The target is EC85, a small protein from fungi of the Colletotrichum destructivum species complex. The site in question is built mostly from beta strands and the loops that join them, and the binder is an antibody Fv, made of a VH and a VL domain.

Target sequence: MKISFPAALALAASVSAQELLSCKIQSQGNKVFVTDPALCSAARGRQVAGQGCVGNGLQRSDYAQACGERGDSSGNKGEVIPAGTC

Starting antibody: VH: QVQLVQSGAEVKKPGSSVKVSCKASGGTFSDFAISWVRQAPGQGLEWMGGIILIFGAVNYAQKFQGRVTITADESTSTAYMELSSLRSEDTAVYYCARIVLRKSGNIIILGEELNIWGQGTTVTVSS VL: QSALTQPASVSASPGQSITISCTGTSSDVRGLDGVSWYQQHPGKAPKLLIFDVSKRLSGVSHRFSGSKSGNTASLTISGLQAEDEADYYCASFLTLTKMVFGTGTKVTVL

Predicted starting complex, target first:
């Protein structure tokens, strides 16, 4: 019985183009960012420098929803900002 | 009161590497984010990357990804930027600059942008 | 890497007002709500003037003011003086760890 490894090559190719997302809270011109790991957990993404590394549009949408539910004490909500690749 | 003092000017050959240091005095080093910014002669400011010291977190501009390494040593309050595979277009003044971060739970607040700058380090790449 | 777009140069006579624009794209610089402005004289490190769109750093002249509308931020220098002749840059943190500078504007006092 012979074991083939075609799946290992496909898995390596699937991680090359991930998107890094940041969650910013709109406030009085100050720069305020949400670094809560729960945003990444909700998106099933990887936490990178307080930001979420995601691999597809569904994960991006889930991160955006979690970010949008985050607010500060003044009622400002989170907004997803693209931060490049990871 | 806070100062950033950079290492001295360097002359390098193409293909070599340079490592510029940025020593902070005053304040609590771990409360800093340090950005590295360069300026070629007659050109604009170009962000290279930065480090957020409380996380040990580093990010690089896409242009420099794979050639730049940013590190820090908390025991000496010093950040470093190393640029490898130098070319003539890497001839520039290299600045480090500081942001004070305030952490409140899972929220990071940037109060002032790059308000303290090092004096700059001239790196000349010539054959 | 995307940059914030500024006019290459602006000039005016002493006492006049000038405005420097700083325009981002919606894909790279969403929420230019934390724009900062830097002044740089030849041979010197940049100096922070304005942060969070319109807040002056302590000690900066009230002749400098900042504003924003949509994806465009503006620096206005009123009562132009010879010492204002310098290069001016806008900048923003797009994310916690990613920053972008504008292309720079040379201000000439005639």
């Amino acid at each position: 019985m012979k074991i083939s490894f075609p799946a290992a090559l496909a898995l390596a190719a699937s991680v090359s183009a991930q998107e890094l997302l940041s969650c910013k809270i709109q406030s009085q011109g100050n720069k305020v960012f949400v670094t809560d790991p729960a945003l990444c957990s909700a998106a099933r993404g990887r936490q990178v420098a307080g930001q979420g590394c995601v691999g597809n549009g569904l994960q991006r949408s889930d991160y955006a929803q979690a970010c949008g539910e985050r607010g500060d004490s003044s009622g400002n909500k989170g907004e997803v900002i693209p931060a490049g690749t990871c | 009161q806070v100062q950033l003092v950079q290492s001295g000017a360097e002359v390098k050959k193409p293909g070599s590497s340079v490592k510029v240091s940025c020593k902070a005095s005053g304040g609590t080093f771990s409360d800093f984010a340090i950005s590295w910014v360069r300026q070629a002669p007659g050109q604009g400011l170009e962000w290279m990357g930065g480090i957020i010291l409380i996380f040990g977190a580093v990010n690089y501009a896409q242009k420099f990804q794979g050639r730049v390494t940013i590190t820090a040593d908390e025991s000496t309050s010093t950040a470093y930027m190393e640029l490898s595979s130098l070319r003539s277009e890497d001839t520039a003044v290299y600045y480090c600059a500081r942001i004070v971060l305030r952490k409140s739970g899972n929220i990071i607040i940037l109060g002032e942008e790059l308000n303290i700058w090092g004096q700059g380090t001239t790196v000349t790449v010539s054959s | 890497q995307s940059a914030l777009t500024q006019p290459a140069s602006v000039s005016a006579s002493p006492g006049q007002s000038i405005t420097i624009s700083c325009t981002g794209t919606s894909s790279d610089v969403r929420g230019l709500d934390g724009v900062s402005w830097y002044q740089q004289h030849p041979g010197k490190a940049p100096k922070l003037l304005i942060f969070d769109v319109s807040k002056r750093l302590s000690g900066v002249s009230h002749r400098f003011s900042g504003s924003k509308s949509g994806n465009t931020a503006s620096l206005t220098i009123s009562g132009l003086q010879a010492e204002d002749e310098a290069d001016y840059y806008c900048a923003s943190f797009l994310t916690l760890t990613k920053m972008v500078f504008g292309t720079g504007t040379k201000v000439t006092v005639l």

Numbering runs sequentially along each chain, and antibody residues are marked VH or VL. At the outset, CDR-H3 pairs its backbone with the target's Lys31, Phe33 and Thr35, while VL reaches Lys24, Gln51 and Glu79. All structures and binding effects here are computed, not measured, and may be mistaken. Each candidate is compared with the parent, the best design up to that point.

The first candidate is VH Gly111Asn, at a CDR-H3 glycine with no steady target contact. The result is a predicted gain, and it becomes the parent. The asparagine only brushes the target's Asn30, but VH Asn106 gains a backbone hydrogen bond to Asp36 and VH Ile109 shifts from Val32 to Asn30, while VH Glu113 lets go of Lys31. The benefit may come from a resettled loop.

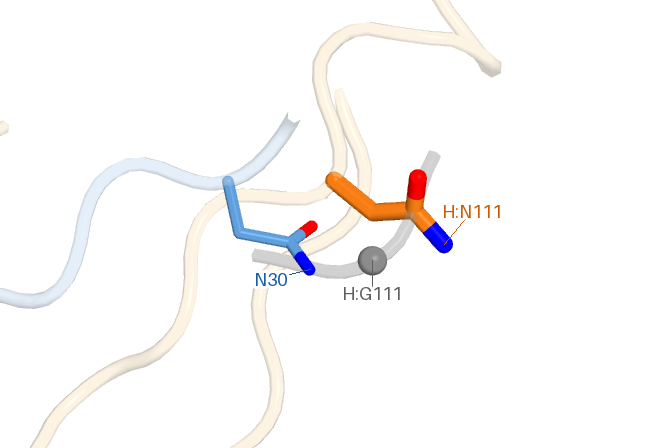
VH Gly111Asn beside the target's Asn30, with the old side chain gray, the new one orange and target residues blue. In every panel, a dashed line is a polar contact in that particular model; the text goes by what most predictions agree on, which may be fewer bonds.

VL Phe51Asn replaces a framework ring resting on the target's Gly29. It is predicted to be harmless, with no real advantage, so the parent stays. The asparagine makes no lasting contact, and the salt bridge to Lys31 passes from VH Glu112 to VH Glu113. The ring seems dispensable.

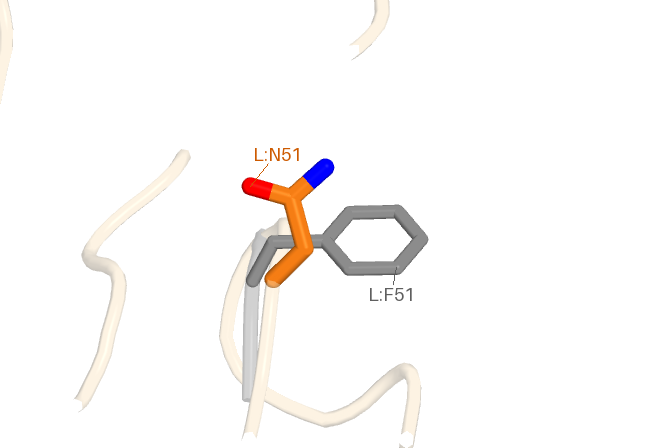
VL Phe51Asn, with the parent laid onto the candidate's pose and no target residue near enough to draw.

VH Ile108Trp alters a residue that bonds backbone to backbone with the target's Phe33 and lies against Thr35. Predicted affinity decreases sharply, and the antibody can no longer be placed reliably. Tryptophan may be too bulky to let the backbones pair.

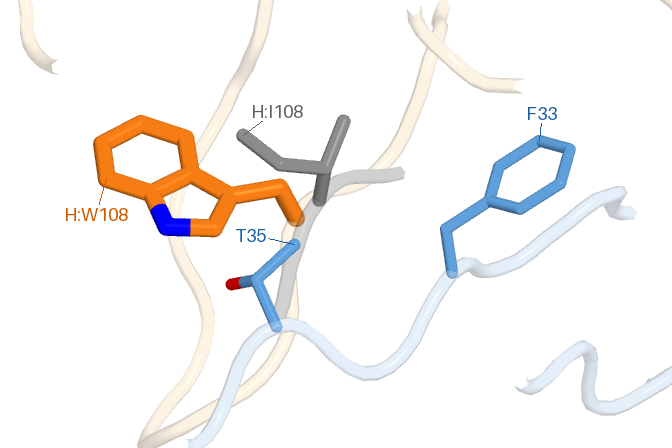
VH Ile108Trp with the target's Phe33 and Thr35.

In CDR-L3, VL Leu96Ser changes a side chain that leans on the target's Phe33. This candidate comes out far behind in the prediction, with an uncertain binding position. Serine is probably too small and polar to cover the aromatic ring.

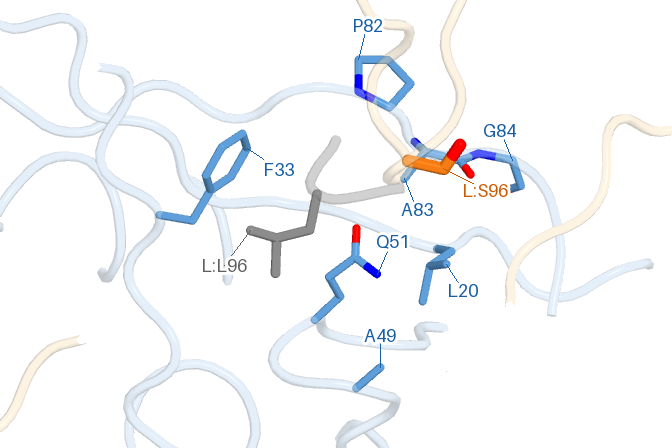
VL Leu96Ser laid onto the parent's pose, near target residues including Phe33, Gln51 and Ala83.

VH Phe55Arg swaps the CDR-H2 ring that sits against the target's Ala49. The predicted loss is large, and no dependable complex emerges. An alanine methyl group offers nothing to offset a charge, which may explain it.

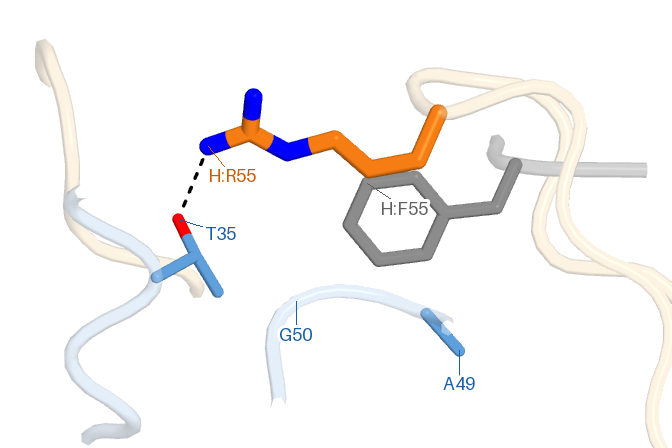
VH Phe55Arg with the target's Thr35, Ala49 and Gly50.

The next candidate combines VH Ile107Arg with VL Asp33Asn/Leu96Thr. In the parent, the isoleucine touches the target's Val32, the aspartate lies near the similarly negative Glu79, and the leucine meets Phe33. Predicted affinity increases greatly, and all three substitutions carry forward.

VH Arg107 keeps the Val32 contact and hydrogen bonds to the backbone of Gly71. VL Asn33 lies against Gln26 and no longer puts a charge near Glu79. VL Thr96 still meets Phe33, perhaps using the methyl group that serine lacks. Any of these could contribute, and none can be credited alone.

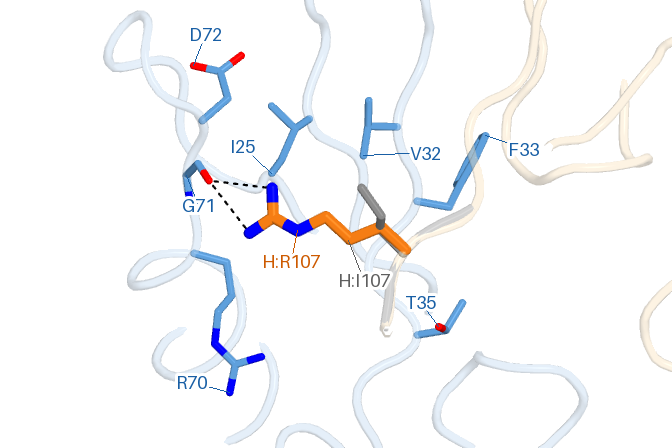
VH Ile107Arg among target residues including Val32, Arg70, Gly71 and Asp72.

VH Ile109Glu puts an acid where isoleucine rests on the target's Asn30. It is predicted to be harmful. The glutamate hydrogen bonds to Asn30 and also touches Val32, but VL Arg30 loses its bond to the backbone of Val80, and VL Thr95 leaves Ala83. The new bond may not repay the cost of partly burying a charge.

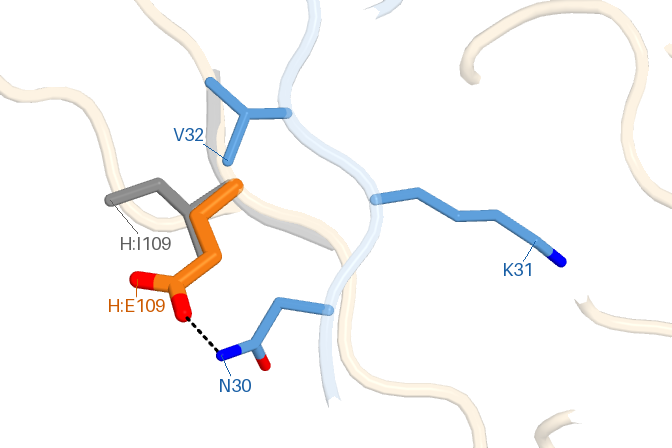
VH Ile109Glu with the target's Asn30, Lys31 and Val32.

VL Thr95Val exchanges a hydroxyl for a methyl in a residue touching the target's Gln51 and Ala83. The candidate comes out behind in the prediction. Valine meets Phe33 and Gln51, while VL hydrogen bonds to Gly29, Lys31 and Val80 disappear. Even this similar shape may nudge VL out of position.

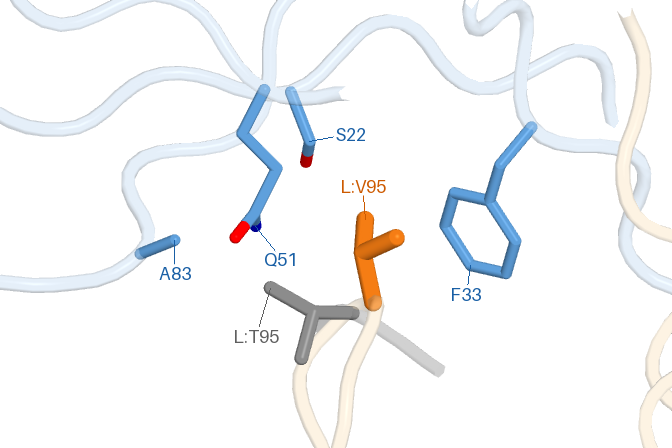
VL Thr95Val with the target's Ser22, Phe33, Gln51 and Ala83.

VH Ile52Arg changes a CDR-H2 residue that only grazes the target's Ala49. A large predicted loss follows, with no trustworthy placement. So faint a contact hardly explains this, though a long, charged side chain might disturb the antibody's own packing.

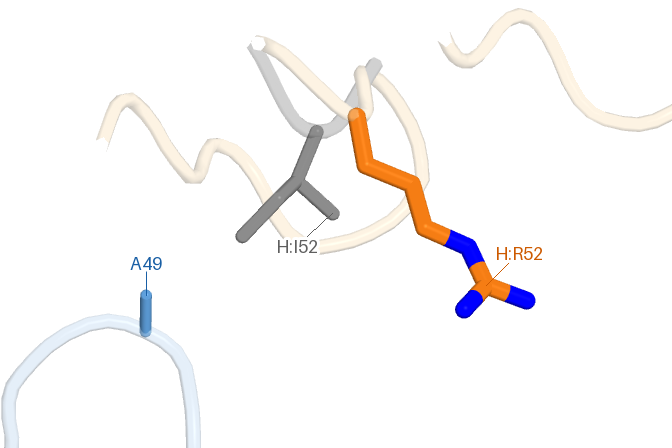
VH Ile52Arg laid onto the parent's pose, near the target's Ala49.

VH Glu112Tyr replaces the acid that forms a salt bridge with the target's Lys31. Predicted affinity falls steeply. Tyrosine lies against the lysine but cannot balance its charge, and the VL hydrogen bonds to Gly29, Lys31 and Val80 are lost. The charge pair probably helps anchor the surrounding interface.

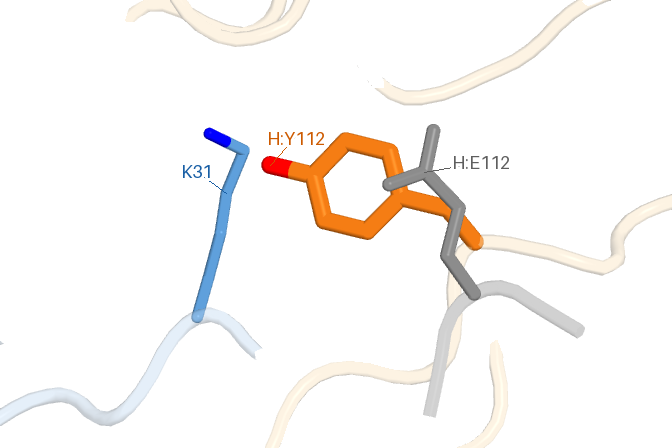
VH Glu112Tyr with the target's Lys31.

In CDR-L2, VL Lys55Thr shortens a side chain that skims the target's Gln28 and Gly29. The prediction is essentially unchanged, and the parent is kept. Threonine has no regular partner on the target, suggesting that this edge contact adds little.

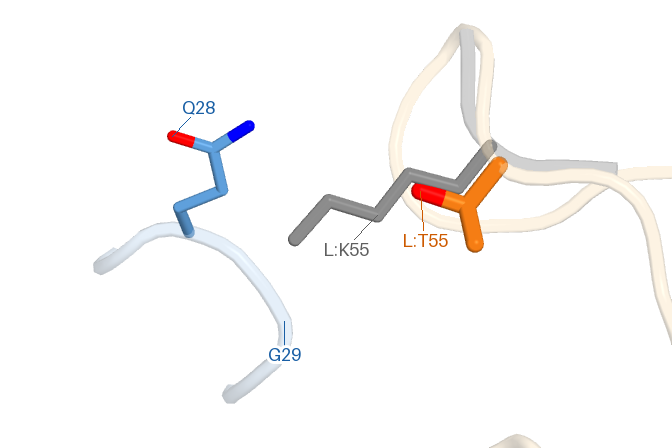
VL Lys55Thr with the target's Gln28 and Gly29.

VH Asn106Arg alters a residue that pairs with the backbone of the target's Thr35 and Asp36 and also hydrogen bonds to Asp36 through its side chain. It is predicted to be very harmful, leaving the binding geometry unresolved. Arginine might seem a natural partner for aspartate, but this close network probably needs a short side chain.

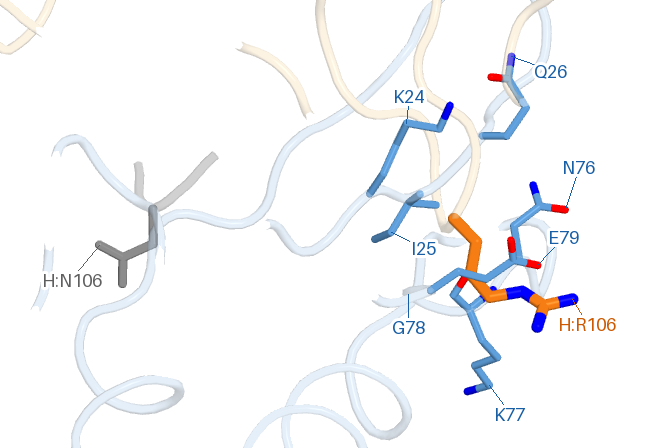
VH Asn106Arg laid onto the parent's pose, with target residues including Lys24, Gln26 and Glu79.

VH Phe55His tries a smaller ring where phenylalanine now touches the target's Thr35 and Ala49. It comes out far behind in the prediction, without a convincing pose. Taken with the arginine result, this suggests that the spot needs a hydrophobic surface, and that a polar ring falls short.

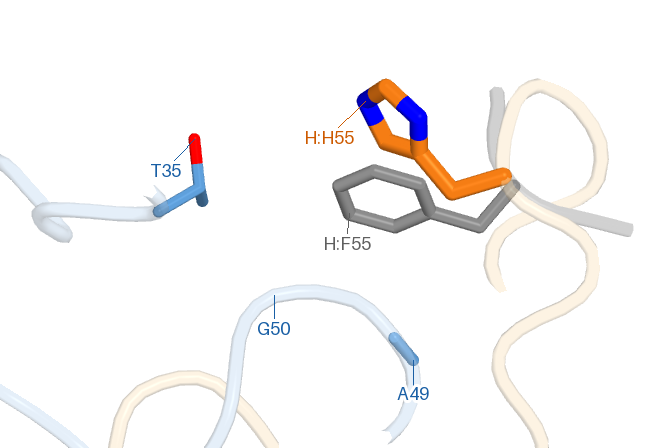
VH Phe55His laid onto the parent's pose, near the target's Thr35, Ala49 and Gly50.

Next, VH Ile108Lys/Leu110Lys is paired with VL Phe51Met. The VH residues bond to the backbone of the target's Phe33 and Lys31 respectively, the leucine also touches the Phe33 ring, and the VL phenylalanine brushes Gly29. The predicted loss is large, and the complex is too uncertain to read. Added positive charge near Lys31 is a plausible cause, but the effects cannot be separated.

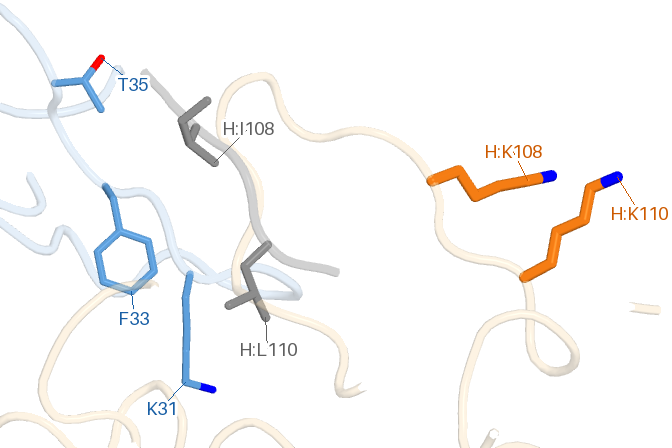
VH Ile108Lys/Leu110Lys laid onto the parent's pose, with the target's Lys31, Phe33 and Thr35.

VH Leu110Gly removes the side chain that lies on the target's Phe33, at the position paired with the Lys31 backbone. Predicted affinity decreases sharply. The backbone bond survives, but the Phe33 contact goes, as do the VH Glu112 salt bridge and the VL Arg30 bond to Val80. Backbone pairing apparently needs side-chain packing to support it.

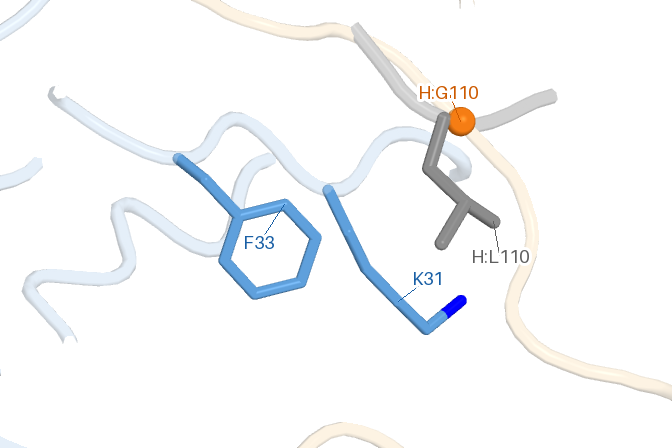
VH Leu110Gly with the target's Lys31 and Phe33.

VH Leu110His puts a ring in place of the same leucine, between the target's Lys31 and Phe33. This is a predicted loss, though milder than with glycine. Histidine keeps the backbone bond and touches both residues, while VL Arg30 again releases Val80. It likely fills the space but suits Phe33 less well than nonpolar leucine.

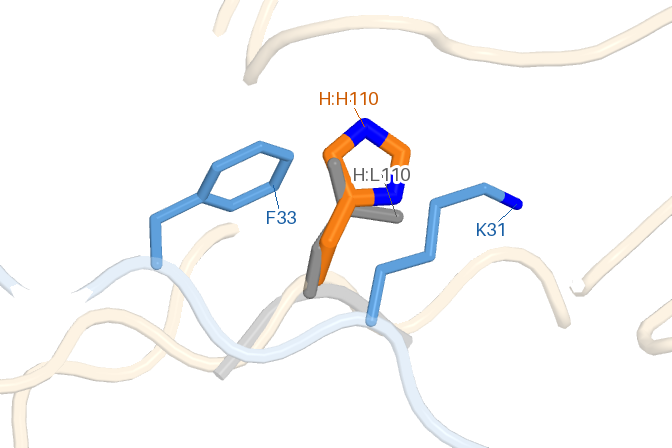
VH Leu110His with the target's Lys31 and Phe33.

In CDR-L1, VL Gly31Leu adds a side chain where glycine makes only glancing contact with the target's Lys24. It is predicted to be helpful and becomes the parent. Leucine merely brushes Ile81, but VL Asn33 gains a hydrogen bond to Glu79, VL Phe51 settles on Gly29, and VL Leu94 takes over Ala83 from VL Thr95. The gain may come from better seating of the VL loops.

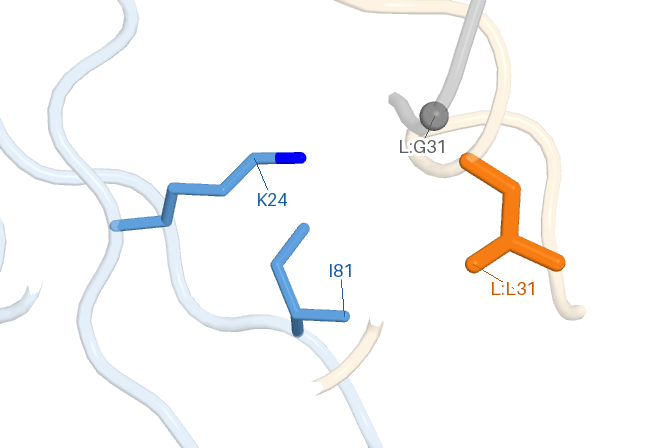
VL Gly31Leu with the target's Lys24 and Ile81.

VH Arg107Ser/Ile108Val comes together with VL Thr95Gly. In the parent, the arginine contacts the target's Val32 and Gly71, the isoleucine pairs with the Phe33 backbone, and the threonine touches Gln51. The candidate comes out far behind in the prediction. Valine preserves the pairing and meets Thr35, but serine and glycine make only faint contacts, the Gly71 bond is gone, and VH Phe55 leaves Ala49. Trimming all three probably sacrifices too much packing, though each one's share is unknown.

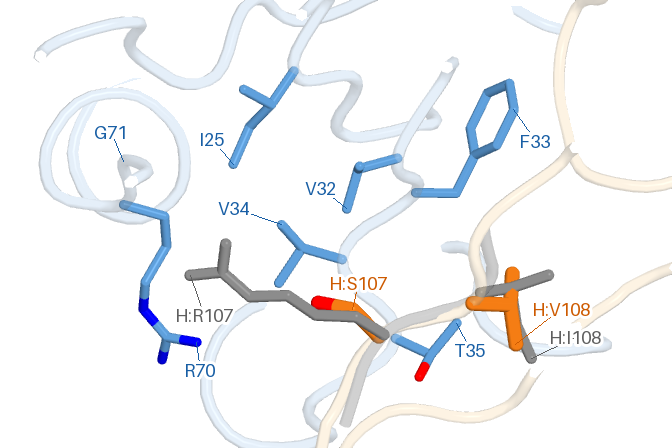
VH Arg107Ser/Ile108Val among target residues including Val32, Phe33, Thr35 and Gly71.

The best design overall carries VH Ile107Arg/Gly111Asn and VL Gly31Leu/Asp33Asn/Leu96Thr. It comes out far ahead of the starting antibody in the prediction, with a confidently modelled interface.

Final antibody: VH: QVQLVQSGAEVKKPGSSVKVSCKASGGTFSDFAISWVRQAPGQGLEWMGGIILIFGAVNYAQKFQGRVTITADESTSTAYMELSSLRSEDTAVYYCARIVLRKSGNRIILNEELNIWGQGTTVTVSS VL: QSALTQPASVSASPGQSITISCTGTSSDVRLLNGVSWYQQHPGKAPKLLIFDVSKRLSGVSHRFSGSKSGNTASLTISGLQAEDEADYYCASFLTTTKMVFGTGTKVTVL

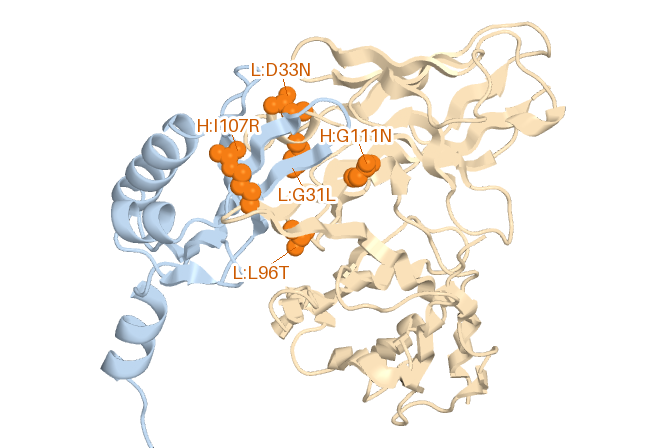
The whole final complex, with the target pale blue, the antibody pale orange and side chains that differ from the start as orange spheres.

For this target, the predictions favor a CDR-H3 that pairs with the backbone from Lys31 to Thr35. It does best with a short polar asparagine at VH 106, hydrophobic isoleucines at VH 108 and 109, leucine at VH 110 against Phe33, and glutamate at VH 112 to balance Lys31. The target's Ala49 is best met by phenylalanine at VH 55, with isoleucine retained at VH 52, and Gln51 by threonine at VL 95.

Asparagine at VH 111 and leucine at VL 31 are favored over glycine, probably for their effects on neighboring contacts. Arginine at VH 107 reaching Gly71, a neutral amide at VL 33 near Glu79, and threonine at VL 96 on Phe33 are supported only as a set. VL 51 and 55 appear to have some freedom. The predictions argue against great bulk at VH 108, new charges at VH 52, 55, 106 or 109, losing the acid opposite Lys31, and stripping away the side chains that cover Phe33.